Target, a transglycosylase SLT domain-containing protein from Gemmatimonadota: MFCVICGQVPQQAAAQTPAPERSTGPLAKATAARENARRAERYDPMFKKYAKRYFGIGFDWRQFKAQAMAESNLDSTATSWVGARGLMQLMPSTFAAIQTVRPEFDRIDNPEWNIAAGIMHNRHLWKLWLPTVPDSERLRFMFGSYNAGEGNIARAHAAAIAKQLEPARWTSIEAIAPEVPRWRYRETLGYVRKIEANYTRIKAP

Starting nanobody: QVQLQESGGGLVQAGGSLRLSCAASGSGFPPFRMGWYRQAPGKQREFVAISFLGSTYYAGSVKGRFTISRDNAKNTVYLQMNSLEPEDTAVYYCNVLTYDGEYWGQGTQVTVSA

The site was largely helical, with a loop carrying target residues P131 and T132. The nanobody's CDR3 lay against target I98, V101, H121 and H124, while CDR2 reached across L128 and W129 toward E150 and H157. Binder R33, in CDR1, hydrogen-bonded to the target backbone at K127 and L128, and framework F47 rested on P131.

Every structure and change in binding described here was predicted, and none was measured. Residues are numbered sequentially along each chain, not by an antibody convention. Replacements were always in the binder, and each variant was compared with the incumbent, the best design up to that point.

## Variant 1: Y57F, L97N and Y99I

In CDR2, Y57 had touched target T132 and H157. In CDR3, L97 had packed against H124, K127 and L128, and Y99 against I98, H121 and H124, with a hydrogen bond to H121. Built from the starting design, the variant was predicted to be much the weaker binder.

No reliable pose emerged. A polar amide at 97 and the missing ring at 99 were both plausible liabilities, but their effects could not be separated.

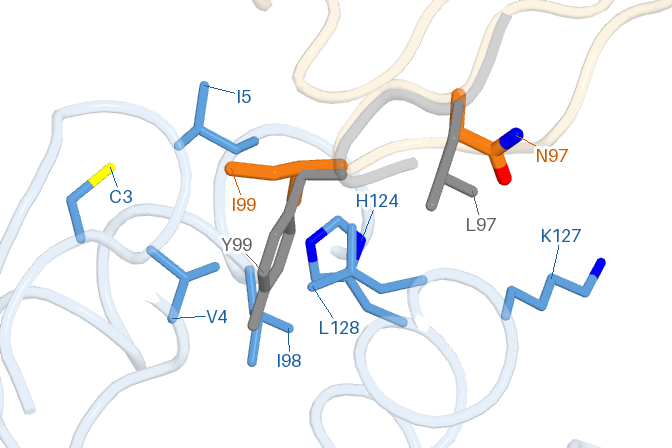
Y99I and L97N laid onto the earlier pose near target I98, H124, K127 and L128, with old side chains gray, new ones orange and target residues blue. Only one of the repeated predictions is pictured each time, with dashes for its possible hydrogen bonds; a bond that most other predictions lack is treated as absent in the text.

## Variant 2: F52G

The ring of F52, in CDR2, had rested on target L128 and W129. With F52G in place, predicted binding was weaker than for the incumbent.

The model could not place this binder with confidence. Glycine probably left the hydrophobic patch uncovered, and may also have loosened the loop.

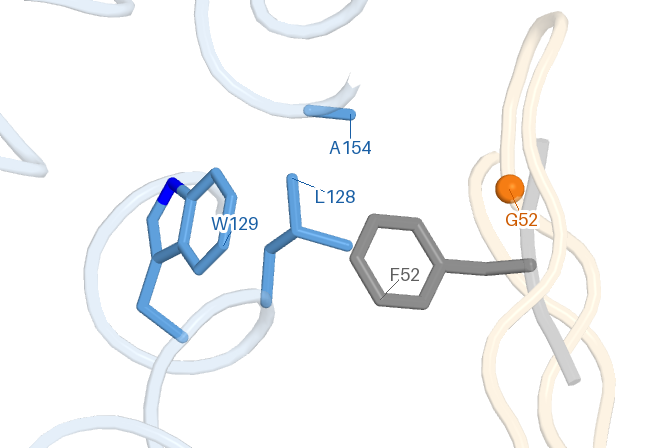
F52G beside target L128, W129 and A154.

## Variant 3: F32Y, L53Y and L97Y

F32 in CDR1 had contacted target I5 and H124, L53 in CDR2 had met E150, and L97 had lain on H124, K127 and L128. In the calculation, the triple tyrosine variant behaved as a severely compromised binder.

Its position on the target was uncertain. Each replacement added bulk and a hydroxyl, so crowding was possible, though no single site could be blamed.

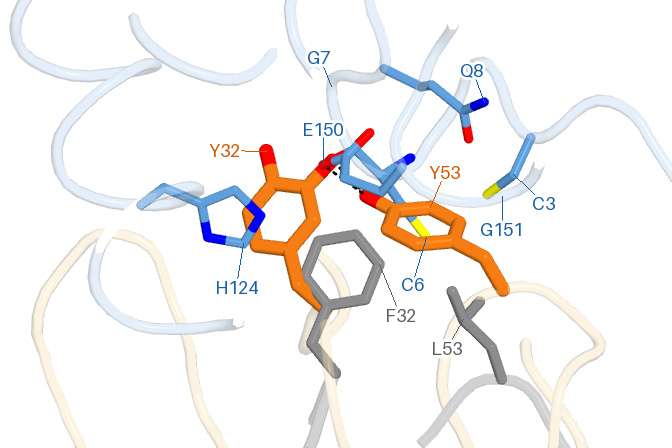
L53Y and F32Y near target G7, Q8, H124, E150 and G151.

## Variant 4: L97I

L97 had fitted against target H124, K127 and L128. With L97I, the binder was expected to grip the target far worse.

No dependable complex was obtained. Isoleucine matches leucine in size and hydrophobicity but branches closer to the backbone, which suggested that this position demanded a particular shape as well as a nonpolar surface.

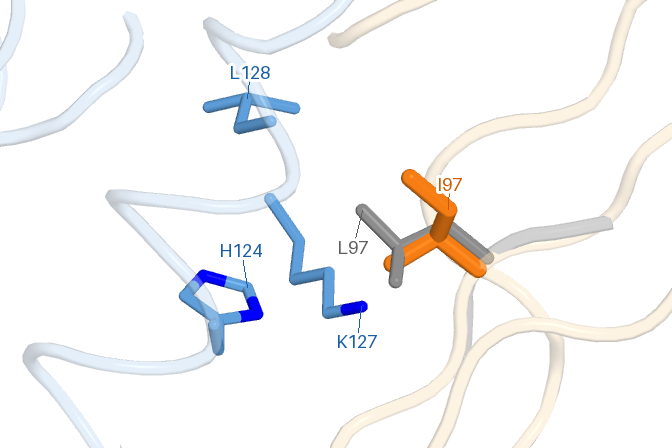
L97I against target H124, K127 and L128.

## Variant 5: S55L

S55, in CDR2, had only grazed target A158. Introducing S55L raised predicted binding, and the variant became the incumbent.

The leucine packed on target A154 and A158, although binder F29 lost its contact with A97. Alanines leave shallow nonpolar spaces on a helix face, which leucine probably covered better than the short, polar serine had.

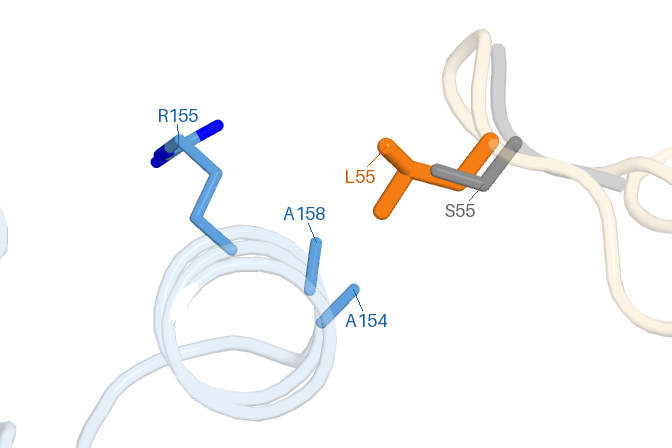
S55L beside target A154, R155 and A158.

## Variant 6: D100Y

D100, in CDR3, had leaned on target V101. The D100Y variant, built from the new incumbent, was the weaker binder in the prediction.

Tyrosine also packed on V101 and found no further partner. The contacts did not explain the decline.

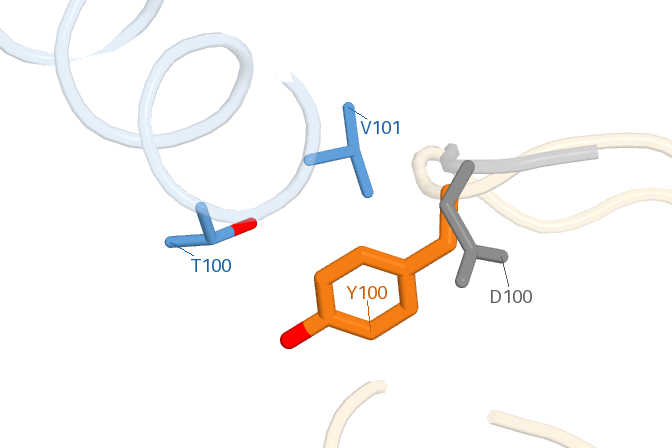
D100Y next to target T100 and V101.

## Variant 7: I50L, L97F and Y99S

I50 in CDR2 had packed on target P131, and L97 on H124, K127 and L128. In the incumbent, Y99 touched V4 and I5 as well as I98, H121 and H124, and kept its hydrogen bond to H121. With these replacements in place, modelled binding was far weaker.

The pose was unresolved. Altering the sensitive leucine at 97 or shrinking residue 99 might each have sufficed, so little could be learned about I50L.

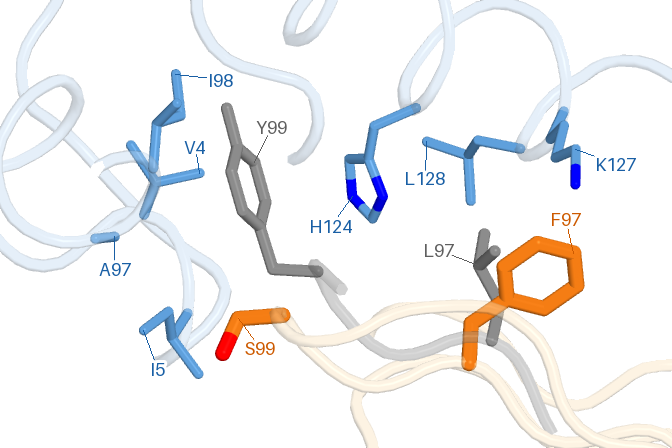
Y99S and L97F laid onto the earlier pose near target I98, H124, K127 and L128.

## Variant 8: Y99G

Y99 had combined packing on target V4, I5, I98, H121 and H124 with the hydrogen bond to H121. Variant Y99G behaved as a greatly compromised binder in the model.

No convincing docked arrangement remained. The tyrosine appeared to be an anchor, although the added flexibility of glycine could also have contributed.

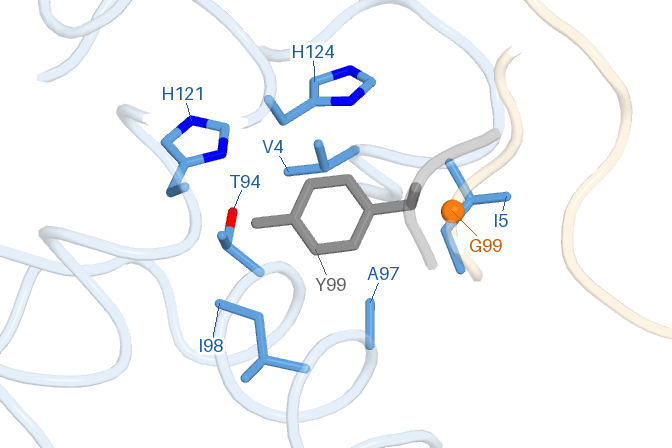
Y99G near target V4, I5, I98, H121 and H124.

## Variant 9: Y99T

Threonine offered a hydroxyl on a shorter side chain where Y99 had reached target I98, H121 and H124. With Y99T, the binder's predicted grip was far worse.

Again the binder could not be positioned reliably. Glycine's flexibility was therefore unlikely to be the whole story: the site seemed to need both the broad ring and the reach it gave the hydroxyl.

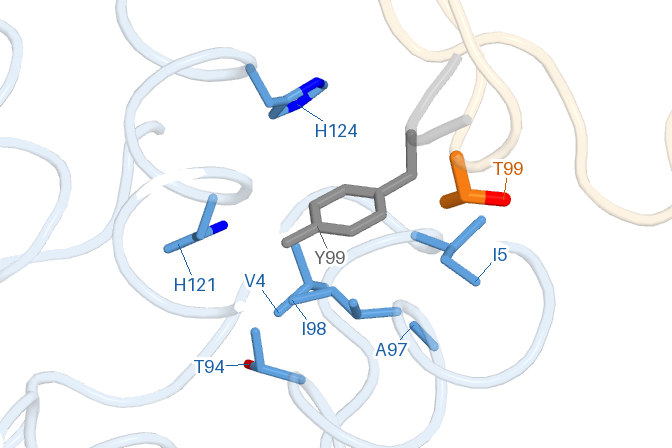
Y99T near target V4, I5, I98, H121 and H124.

## Variant 10: F52S, L53H and Y57H

Within CDR2, F52 had covered target L128, W129 and A154, and L53 had touched G7 and E150. Y57 had packed on T132 and H157, hydrogen-bonding to the latter. Introducing the three replacements lowered computed binding.

S52 merely brushed L128, H53 made faint contact with E150 and G151, and H57 retained only T132. Binder R33 also lost P131, and L55 lost A158. Together, the more polar side chains seemed to have thinned the loop's packing.

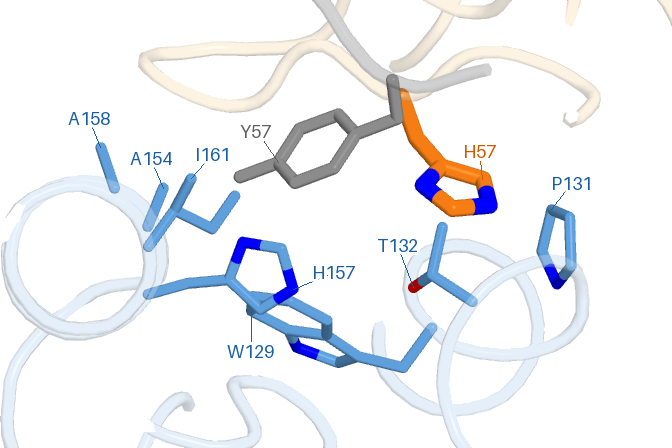
Y57H near target W129, P131, T132, A154 and H157.

## Variant 11: L53A

L53 had lain against target G7 and E150. The L53A variant was predicted to be by far the stronger binder, and it succeeded the incumbent, carrying S55L forward.

Alanine kept the E150 contact and released G7. Binder L55 shifted from A158 to W129 and H157, and F29 regained A97, while F52 lost A154 and R33 lost its hydrogen bond to the L128 backbone. Trimming a bulky nonpolar group beside a charged glutamate may have let CDR2 settle more comfortably, a reading consistent with the poor showing of the variants containing Y53 or H53.

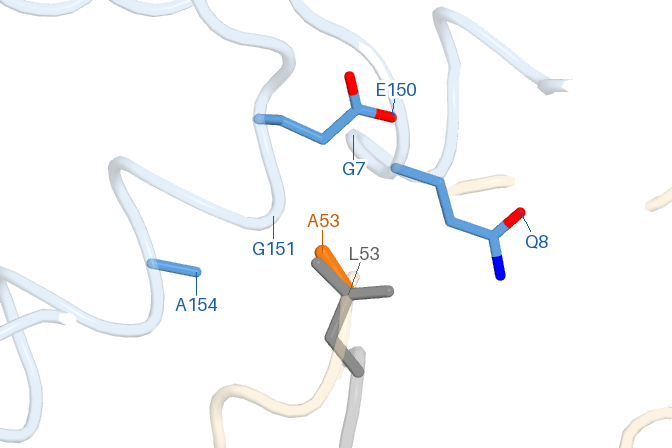
L53A near target G7, Q8, E150, G151 and A154.

## Variant 12: F52L

F52 had continued to pack on target L128 and W129. With F52L in place, binding was predicted to be far weaker than for the incumbent.

Leucine touched the same residues. Binder R33 recovered its hydrogen bond to L128, but L55 traded W129 and H157 for R155, and Y57 lost T132. The flat aromatic ring may have supported the surrounding loop in a way leucine could not, though the contacts hardly accounted for so large a drop.

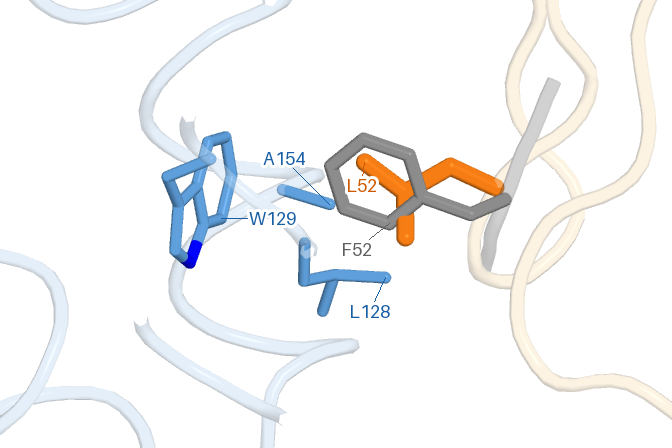
F52L against target L128, W129 and A154.

## Variant 13: F29L, T56G and Y57F

F29 in CDR1 had touched target A97. In CDR2, T56 had no persistent partner and Y57 had packed on T132. The variant behaved as an improved binder in the prediction, and all three replacements passed into the incumbent.

Neither L29 nor G56 made steady contact, whereas F57 lay against W129, A154 and H157. Binder F47 gained T132 and F52 gained E150, while R33 left P131 and L55 exchanged W129 and H157 for R155. Losing the hydroxyl may have let ring 57 enter a more hydrophobic position, perhaps helped by the flexible glycine beside it, but the credit belonged to the combination.

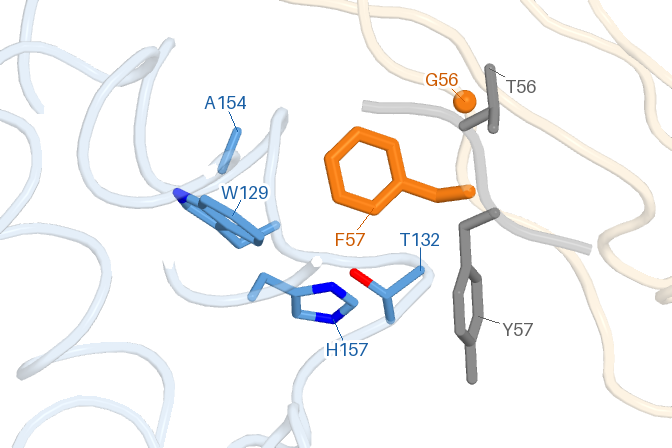
Y57F and T56G near target W129, T132, A154 and H157.

## Variant 14: F52Y, F57W and T98G

F52 had packed on target L128, W129 and E150, and F57 on W129, A154 and H157. T98, in CDR3, had scarcely reached H124. With these replacements, the binder was modelled as gripping the target much worse.

Y52 held L128 and W129 but exchanged E150 for A154. W57 kept A154 and H157 and reached I161, losing W129, while G98 still only skimmed H124. The enlarged side chains may have fitted poorly around W129, or glycine may have slackened CDR3.

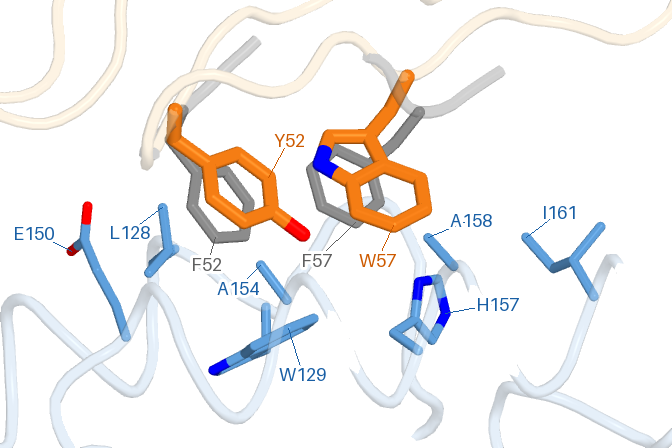
F52Y and F57W near target L128, W129, E150, A154, H157 and I161.

## Variant 15: I50Y, Y99R and E102N

I50 had rested on target P131, while E102 in CDR3 had no lasting contact. Y99 had packed on A97, I98, H121 and H124, with hydrogen bonds to H121 and, through the backbone, to R123. Introducing these replacements sharply lowered predicted binding.

No trustworthy pose was found. Losing Y99 was a likely cause, given the single replacements there, and arginine would have brought positive charge near target R123 and K127. The other two changes could not be judged separately.

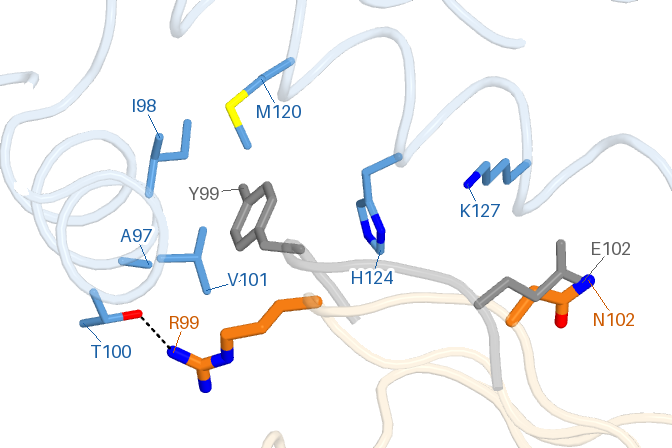
Y99R and E102N near target I98, V101, M120, H124 and K127.

## Variant 16: F32Y, F52L and D100G

In the incumbent, F32 had only just touched target L128, F52 had covered L128, W129 and E150, and D100 had packed on V101. The variant was computed to be the weaker binder.

Y32 met H124, L52 exchanged E150 for A154, and G100 retained little contact with V101. Binder R33 gained P131 and a hydrogen bond to the L128 backbone, but I50 lost P131 and F57 lost W129. F52L was a reasonable suspect, having been unfavorable alone, though its share here was unknown.

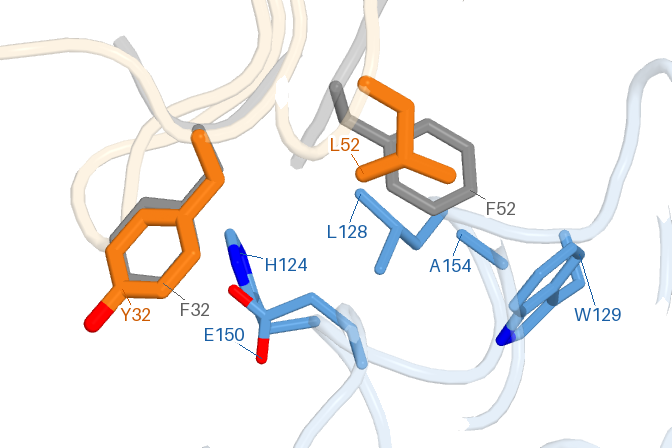
F52L and F32Y near target H124, L128, W129, E150 and A154.

## What the target favored

The best design was variant 13, which carried F29L, L53A, S55L, T56G and Y57F. It had a confidently modelled interface and was predicted to bind far better than the starting nanobody.

Final sequence: QVQLQESGGGLVQAGGSLRLSCAASGSGLPPFRMGWYRQAPGKQREFVAISFAGLGFYAGSVKGRFTISRDNAKNTVYLQMNSLEPEDTAVYYCNVLTYDGEYWGQGTQVTVSA

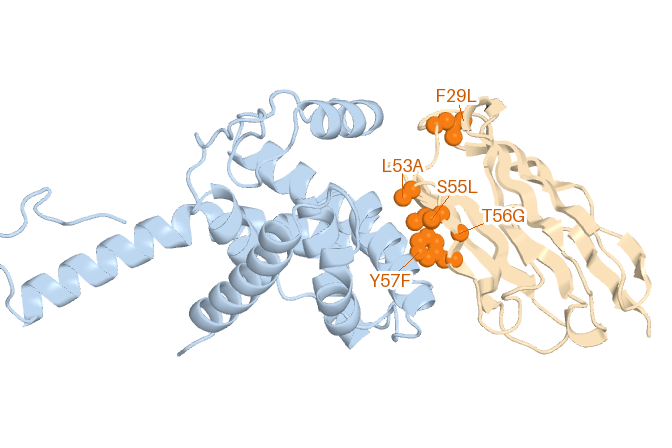
The final complex, with the target pale blue, the binder pale orange and side chains that differ from the start shown as orange spheres.

The predictions favored keeping three binder residues: Y99 for ring packing and hydrogen bonding among target I98, H121 and H124; L97 for its fit against K127 and L128; and F52 over L128 and W129. Around them, R33 hydrogen-bonded to the K127 backbone, F47 and I50 covered P131, and D100 met V101, where tyrosine did less well.

The room for predicted improvement lay mainly in CDR2. It favored a small side chain at 53 beside target E150 and a nonpolar leucine at 55 against A154. Phenylalanine at 57, facing W129, A154 and H157, was favored too, but only as tested alongside L29 and G56. The predictions argued against shortening Y99, removing the ring at 52, or putting bulk back at 53. They also warned against trusting conservative swaps, since both L97I and F52L carried large predicted penalties.